A nanobody against a Ferroplasmaceae deoxycytidine triphosphate deaminase

The target is deoxycytidine triphosphate deaminase from Ferroplasmaceae: MLNDREIEYNVAAGRIISENYSRDSLTPNGYDIRIGDHELDIIKTNSLFFISSLEKFNMPDNIVASLHIKSKYARRGVFASFGFVDAGFIGNLTMAFYNFGEEFRIKRGMKFVQIVFYEIKTPEKNYPGRSGNYQNSEGINVKSPED

The starting binder is a nanobody: QVQLQESGGGLVQAGGSLRLSCAASGSVSRIDIFGWYRQAPGKEREFVAGIIGPRTTNYADSVKGRFTISRDNAKNTVYLQMNSLKPEDTAVYYCAVAIFTFSGLINFREENMDYWGQGTQVTVSS

The two are predicted to dock like this:
Amino acid sequence: MLNDREIEYNVAAGRIISENYSRDSLTPNGYDIRIGDHELDIIKTNSLFFISSLEKFNMPDNIVASLHIKSKYARRGVFASFGFVDAGFIGNLTMAFYNFGEEFRIKRGMKFVQIVFYEIKTPEKNYPGRSGNYQNSEGINVKSPED
Amino acid sequence: QVQLQESGGGLVQAGGSLRLSCAASGSVSRIDIFGWYRQAPGKEREFVAGIIGPRTTNYADSVKGRFTISRDNAKNTVYLQMNSLKPEDTAVYYCAVAIFTFSGLINFREENMDYWGQGTQVTVSS
Repeated sequence: MLNDREIEYNVAAGRIISENYSRDSLTPNGYDIRIGDHELDIIKTNSLFFISSLEKFNMPDNIVASLHIKSKYARRGVFASFGFVDAGFIGNLTMAFYNFGEEFRIKRGMKFVQIVFYEIKTPEKNYPGRSGNYQNSEGINVKSPED
Repeated sequence: QVQLQESGGGLVQAGGSLRLSCAASGSVSRIDIFGWYRQAPGKEREFVAGIIGPRTTNYADSVKGRFTISRDNAKNTVYLQMNSLKPEDTAVYYCAVAIFTFSGLINFREENMDYWGQGTQVTVSS
């Protein structure tokens, strides 16, 4: 799990978060993703809603991430079940949520989801072998088709 | 059950334009995720463009700036405007949709798409 120093080091090198990084969102063990594009300002009870991250990501091939709704929203009944943000993902995150709770308002710039980063052991680039030339189509390092 | 019907394919000269349509019908009235894919002869099928909800769009690098995806919610129809066509755009173009669940990260991997059209041929002559 990357701590705050490791997150900032990677960002300074153009990795993990490549655009719209805010140091104010940095936490000891993660980063608070802010709301970017969203379709609705008012999120009704028992409704599905979509949020894109303000931040653009550039995940290296040896870092994955997990997403966690901030407690403020989770305890009021906002639900989401995310997979990992894959190593090699490039782009803004588009996230779908369901509101089981009371109606509430959202706006651009709100901190909504915590992202937590994990370094993975470098996958074998030449399966089943070890080190050497990299390859672009096997293993767990699959890039998102959005880009 | 959802059924998808592509139309608008054909033969066009390089530099030309085509507009593909995909009409969705069936027992599911809400479709939030549409994608366009293509498969050239001897190649694997690849992502071209996708739309989430009314206006959130994604494009493959090879088509950015040339192709535009859009939708008409009243008709449950998605469009792909293809401009500045090149011979390498020659392929069968497929429409696909995903039936939305309560939550998740949205992506356009083929294994996440629930229904597929039969495809429409686009041929770009040099």

No experimental measurements are involved; all structures and binding effects are computed. Residues are numbered sequentially along each chain, without an antibody numbering scheme.

The site consists of target strands and neighbouring loops. Binder CDR1 and CDR2 meet target Phe50, and CDR2 also reaches target Glu39. In CDR3, binder Gly104 and Ile106 form backbone hydrogen bonds with target Ala96 and Thr94. Each candidate is made from the best design so far, called the parent sequence.

The first candidate is R55Q+S103Y+L105A. Binder Arg55 grazes target His38 and Glu39, while binder Leu105 rests against target Leu67 and Phe82. Binder Ser103 contacts target Ala80 and Phe97 and hydrogen-bonds to the backbone of target Ser81. The combination greatly impairs predicted binding and yields no reliable pose. Crowding by tyrosine and lost leucine packing are both plausible causes.

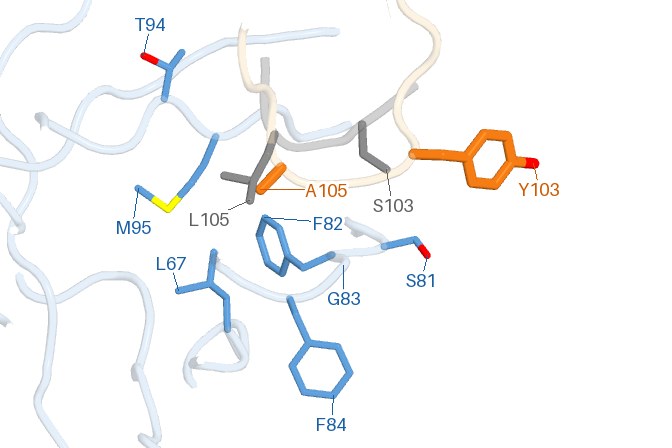
L105A and S103Y near target Leu67, Ser81 and Phe82, with old side chains gray, new ones orange and target residues blue. Each close-up shows one of several predicted models, with close polar atoms joined by dashes; a bond that most other predictions lack is treated as absent in the text.

In D32K+N58W+S103N, binder Ser103 changes along with Asp32, which lies against target Phe50, and binder Asn58, which has no stable contact. This form is predicted to perform worse than the parent sequence. Its placement is uncertain, so contacts cannot show which edit is responsible.

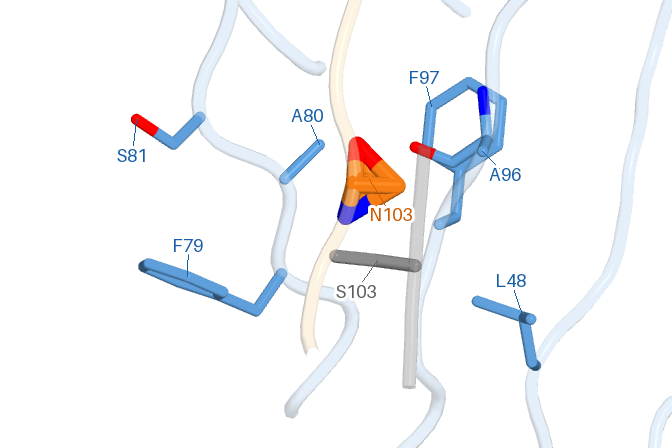
S103N near target Ala80, Ser81 and Phe97.

S103R changes only the serine beside target Ala80, Ser81 and Phe97. The variant is dropped, with far worse predicted binding and no dependable pose. Here the loss belongs to one edit, and it suggests that the site has too little room for a long, charged side chain.

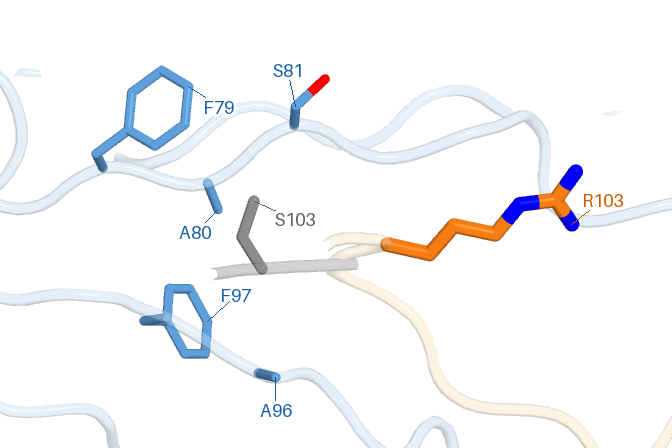
S103R laid onto the parent's pose, near target Ala80, Ser81 and Phe97.

G53H+L105V alters binder Gly53, which brushes target Glu39, and the leucine against target Leu67 and Phe82. The pair weakens modelled binding and leaves the pose unresolved. Histidine may crowd CDR2, or the shorter, beta-branched valine may not reach the leucine's partners.

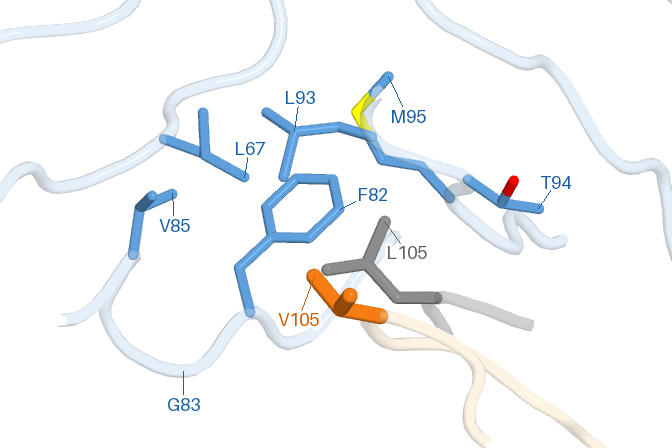
L105V near target Leu67, Phe82 and Leu93.

R30S+N107S replaces binder Arg30, at the fringe of target Leu48 and Phe50, and binder Asn107, which has no lasting partner. This form is predicted to perform on a par with the parent sequence, which stays. The pose shifts and neither serine engages the target, so the original side chains probably contribute little.

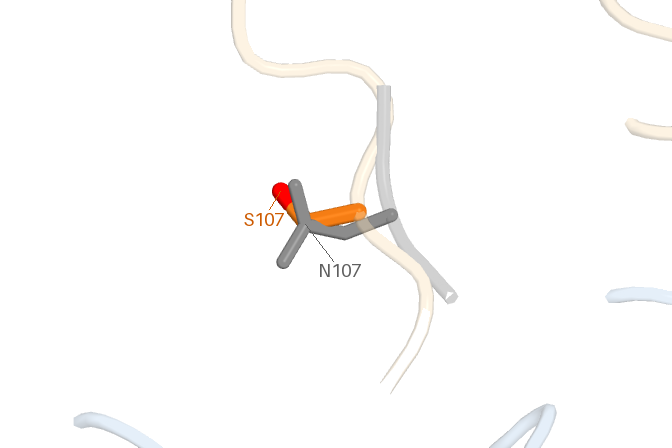
N107S, with the old binder laid onto the new pose and no target residue close enough to draw.

In I31N+T56L+N107L, binder Ile31 and Asn107 start without stable contacts, and Thr56 only skims target Glu39 and Ser52. The variant is predicted to bind better and becomes the parent sequence. Binder Asn31 now meets target Leu48 and Phe50, binder Leu56 lies against target Asp37, His38 and Phe50, and binder Leu107 grazes target Phe89. As the pose shifts, binder Arg30 gains a salt bridge to target Glu39, while binder Asp32, Ile52 and Leu105 lose target Phe50, Thr94 and Leu67, respectively. Fuller burial of the target Phe50 ring may explain the gain, although no edit is isolated.

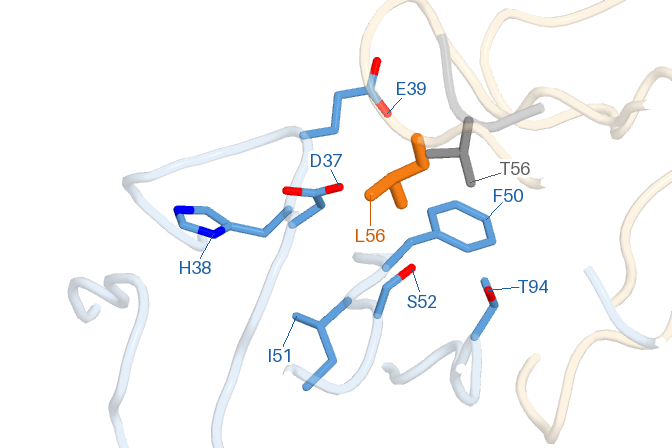
T56L near target Asp37, His38 and Phe50.

G53K+S103F+G104V changes the binder's glycine near target Glu39, its serine bonded to target Ser81, and its glycine paired with target Ala96. Together the edits impair predicted binding. Binder Lys53 reaches target Glu39 and Phe50, and binder Phe103 meets target Phe79, but binder Val104 lacks the backbone bond and binder Arg30 loses its salt bridge. The added packing apparently fails to compensate.

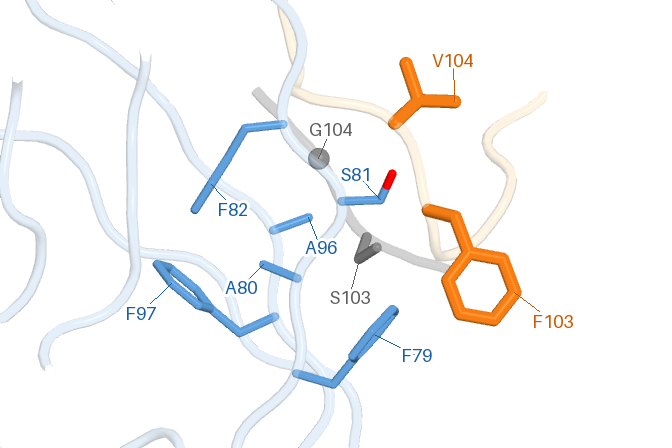
S103F and G104V near target Phe79, Ser81 and Ala96.

S103E+L105F replaces the same serine along with binder Leu105, which now rests on target Leu93. Against the target, this form is predicted to do worse than the parent sequence. No trustworthy pose emerges, but both side chains grow, and burying glutamate's charge could add to the cost.

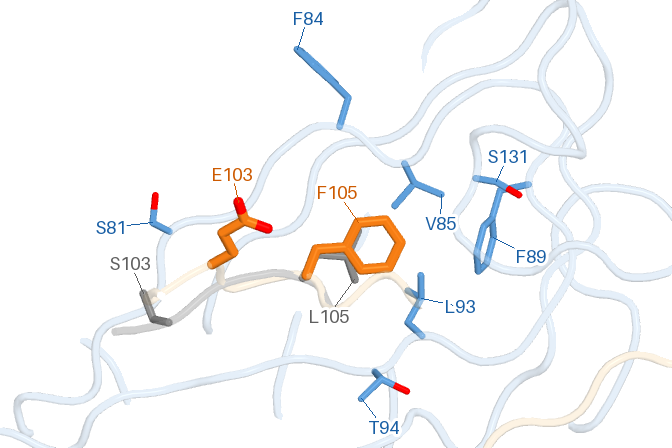
L105F and S103E near target Ser81, Val85 and Leu93.

R109G removes the binder side chain that forms a salt bridge with target Asp86. The variant is a keeper, with better predicted binding. Binder Gly109 only brushes target Gly132 and Asn136. In the shifted pose, binder Gly104 gains a backbone bond to target Ser81, while binder Ser103 loses its own bond there and its contact with target Ala80. Glycine's flexibility may let CDR3 settle into backbone pairing that is worth more than the salt bridge.

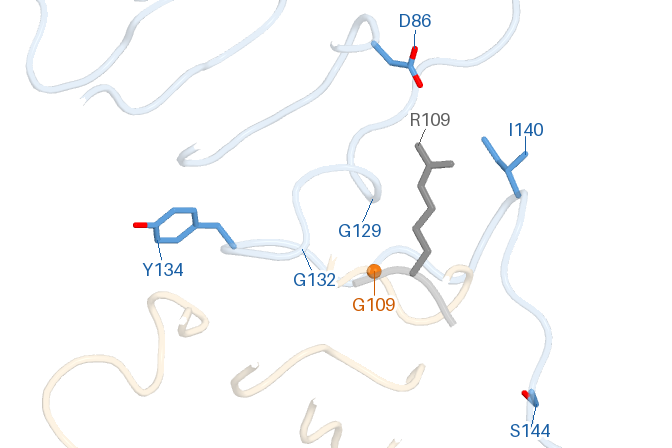
R109G near target Asp86 and Gly132.

G104A adds a methyl group to the binder glycine now bonded to target Ser81 and Ala96. The edit deserves a look, because it sharply impairs predicted binding. Alanine contacts target Ala80, Ser81 and Phe82 and keeps the bond to target Ala96, but loses the other. As with valine, a side chain here seems to obstruct the close approach of the backbones.

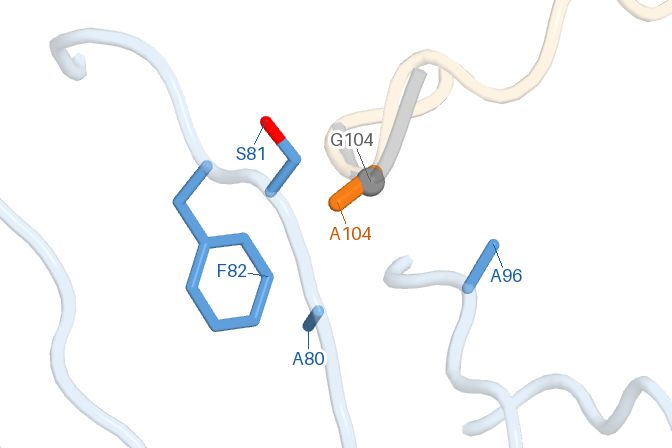
G104A near target Ala80, Ser81, Phe82 and Ala96.

I52V+P54E edits binder Ile52, against target Phe50, and binder Pro54, against target Glu39. This form is predicted to outperform the parent sequence and replaces it. Valine keeps the contact with target Phe50, which binder Ile106 now also meets. Binder Glu54 and Arg55 both make backbone hydrogen bonds to target Glu39. Replacing proline frees a backbone NH, a likelier benefit than placing one acid near another, though the edits are not tested separately.

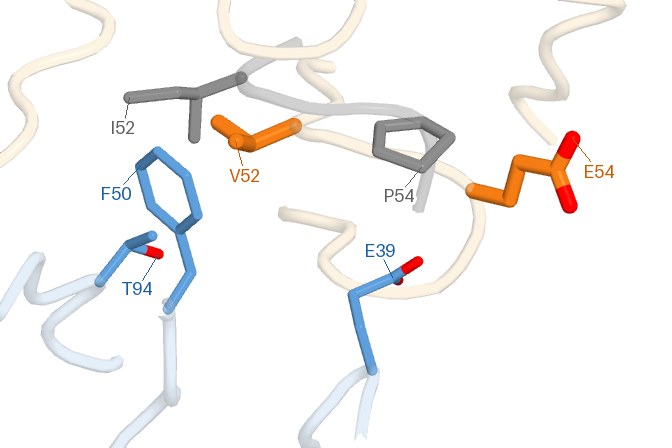
I52V and P54E near target Glu39, Phe50 and Thr94.

V28I+R30S changes two CDR1 residues that have no persistent target contact in the current pose. The variant brings no predicted gain or loss and is not carried forward. Neither new side chain finds a partner, consistent with both positions lying outside the interface.

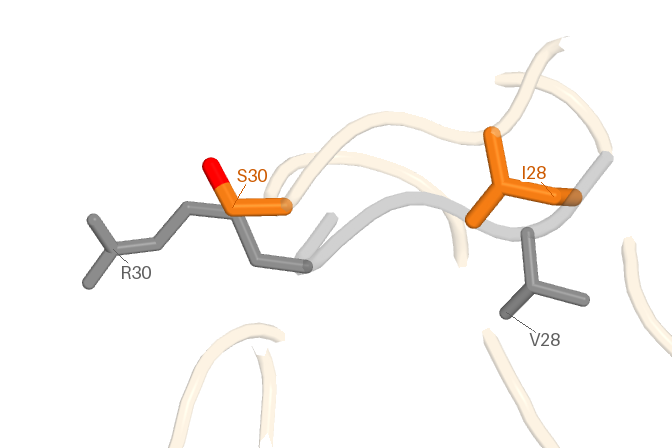
R30S and V28I, with no target residue close enough to draw.

R55H+M113G replaces binder Arg55, which lies along target Glu39 and bonds to it, and binder Met113, which has no stable contact. The pair severely weakens computed binding. Histidine keeps both interactions, glycine grazes target Val142, and CDR3 even gains packing, so the contacts do not explain the loss. The missing positive charge or a loosened CDR3 might.

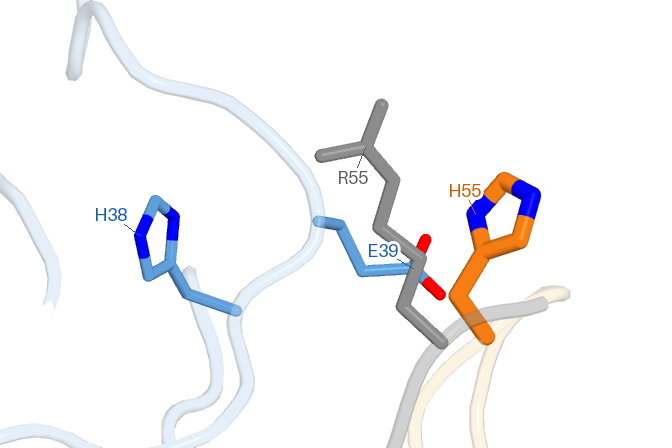
R55H near target His38 and Glu39.

In T101D+F102W, binder Thr101 starts without a steady partner, and binder Phe102 by now only skims target Ser81. This form is predicted to perform better than the parent sequence, and both edits are kept. Aspartate makes no stable contact, while tryptophan lies against target Leu48 and Tyr98. Its broad ring plausibly covers more hydrophobic surface, although the aspartate may also contribute.

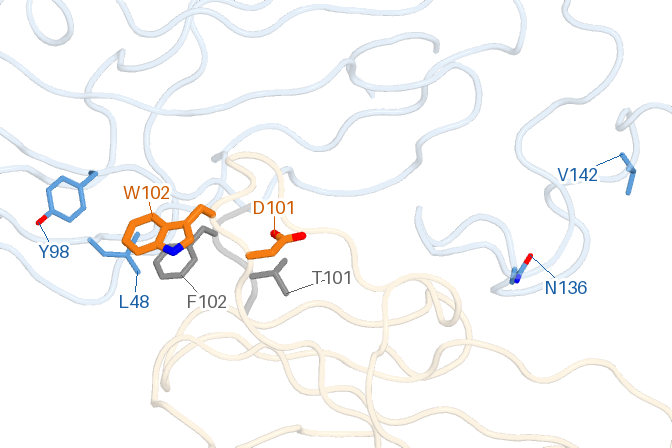
F102W and T101D near target Leu48 and Tyr98.

R55S+F100N alters the binder's arginine beside target Glu39 and its phenylalanine against target Leu48, Phe50 and Ala96. The variant is dropped, as its predicted binding is far worse. Serine retains the backbone bond but loses the packing, and asparagine holds none of the ring's contacts. Uncovering the hydrophobic patch and losing the arginine could each be costly.

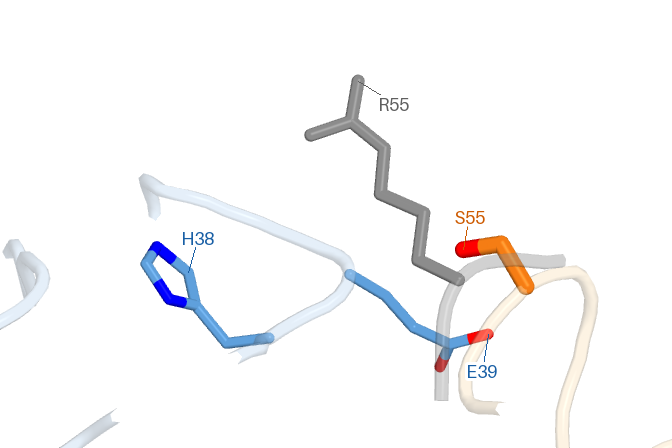
R55S near target His38 and Glu39.

L56G+E111Y changes binder Leu56, now against target Asp37, His38, Phe50 and Ile51, and binder Glu111, which brushes target Ser131. The edits greatly impair predicted binding. Neither new residue holds a contact, binder Arg55 loses its bond to target Glu39, and binder Phe100 leaves target Phe50. The leucine probably helps seat its neighbours, though the tyrosine's effect cannot be separated.

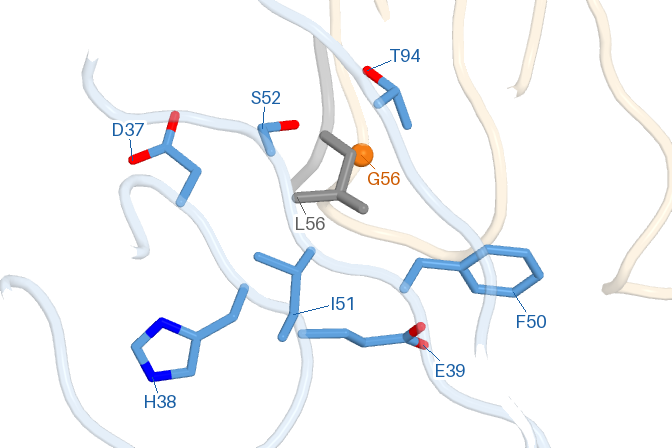
L56G near target Asp37, His38, Phe50 and Ile51.

The best design carries I31N+I52V+P54E+T56L+T101D+F102W+N107L+R109G. It has a confidently modelled interface and is predicted to bind far better than the starting nanobody: QVQLQESGGGLVQAGGSLRLSCAASGSVSRNDIFGWYRQAPGKEREFVAGIVGERLTNYADSVKGRFTISRDNAKNTVYLQMNSLKPEDTAVYYCAVAIFDWSGLILFGEENMDYWGQGTQVTVSS

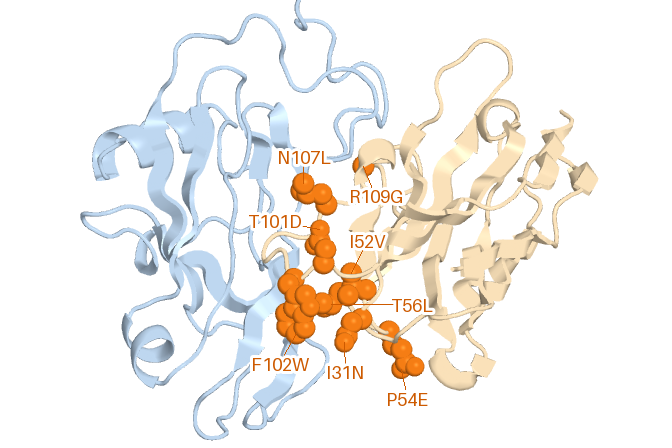
The whole final complex, with the target pale blue, the binder pale orange and side chains that differ from the start as orange spheres.

The predictions favor a binder that covers the hydrophobic surface around target Leu48, Phe50 and Tyr98. Aromatic rings at binder positions 100 and 102, aliphatic side chains at 52, 56 and 106, and asparagine at 31 supply that cover. Beside target Glu39, they favor a CDR2 backbone free to donate hydrogen bonds, with no proline at 54 and probably arginine at 55. In the framework, binder Asp61 forms a salt bridge with target Lys56, although binder Lys64 brings a like charge close by.

In CDR3, the predictions favor close backbone pairing with target Ser81, Thr94 and Ala96, supported by glycine at binder positions 104 and 109 and a small serine at 103. Binder Leu105, against target Val85 and Leu93, appears worth keeping. The clearest things to avoid are a larger residue at binder position 103 and any side chain at 104. Trimming binder Leu56 or Phe100, or replacing binder Arg55 or Leu105, also looks unfavorable, though that evidence comes only from combined edits.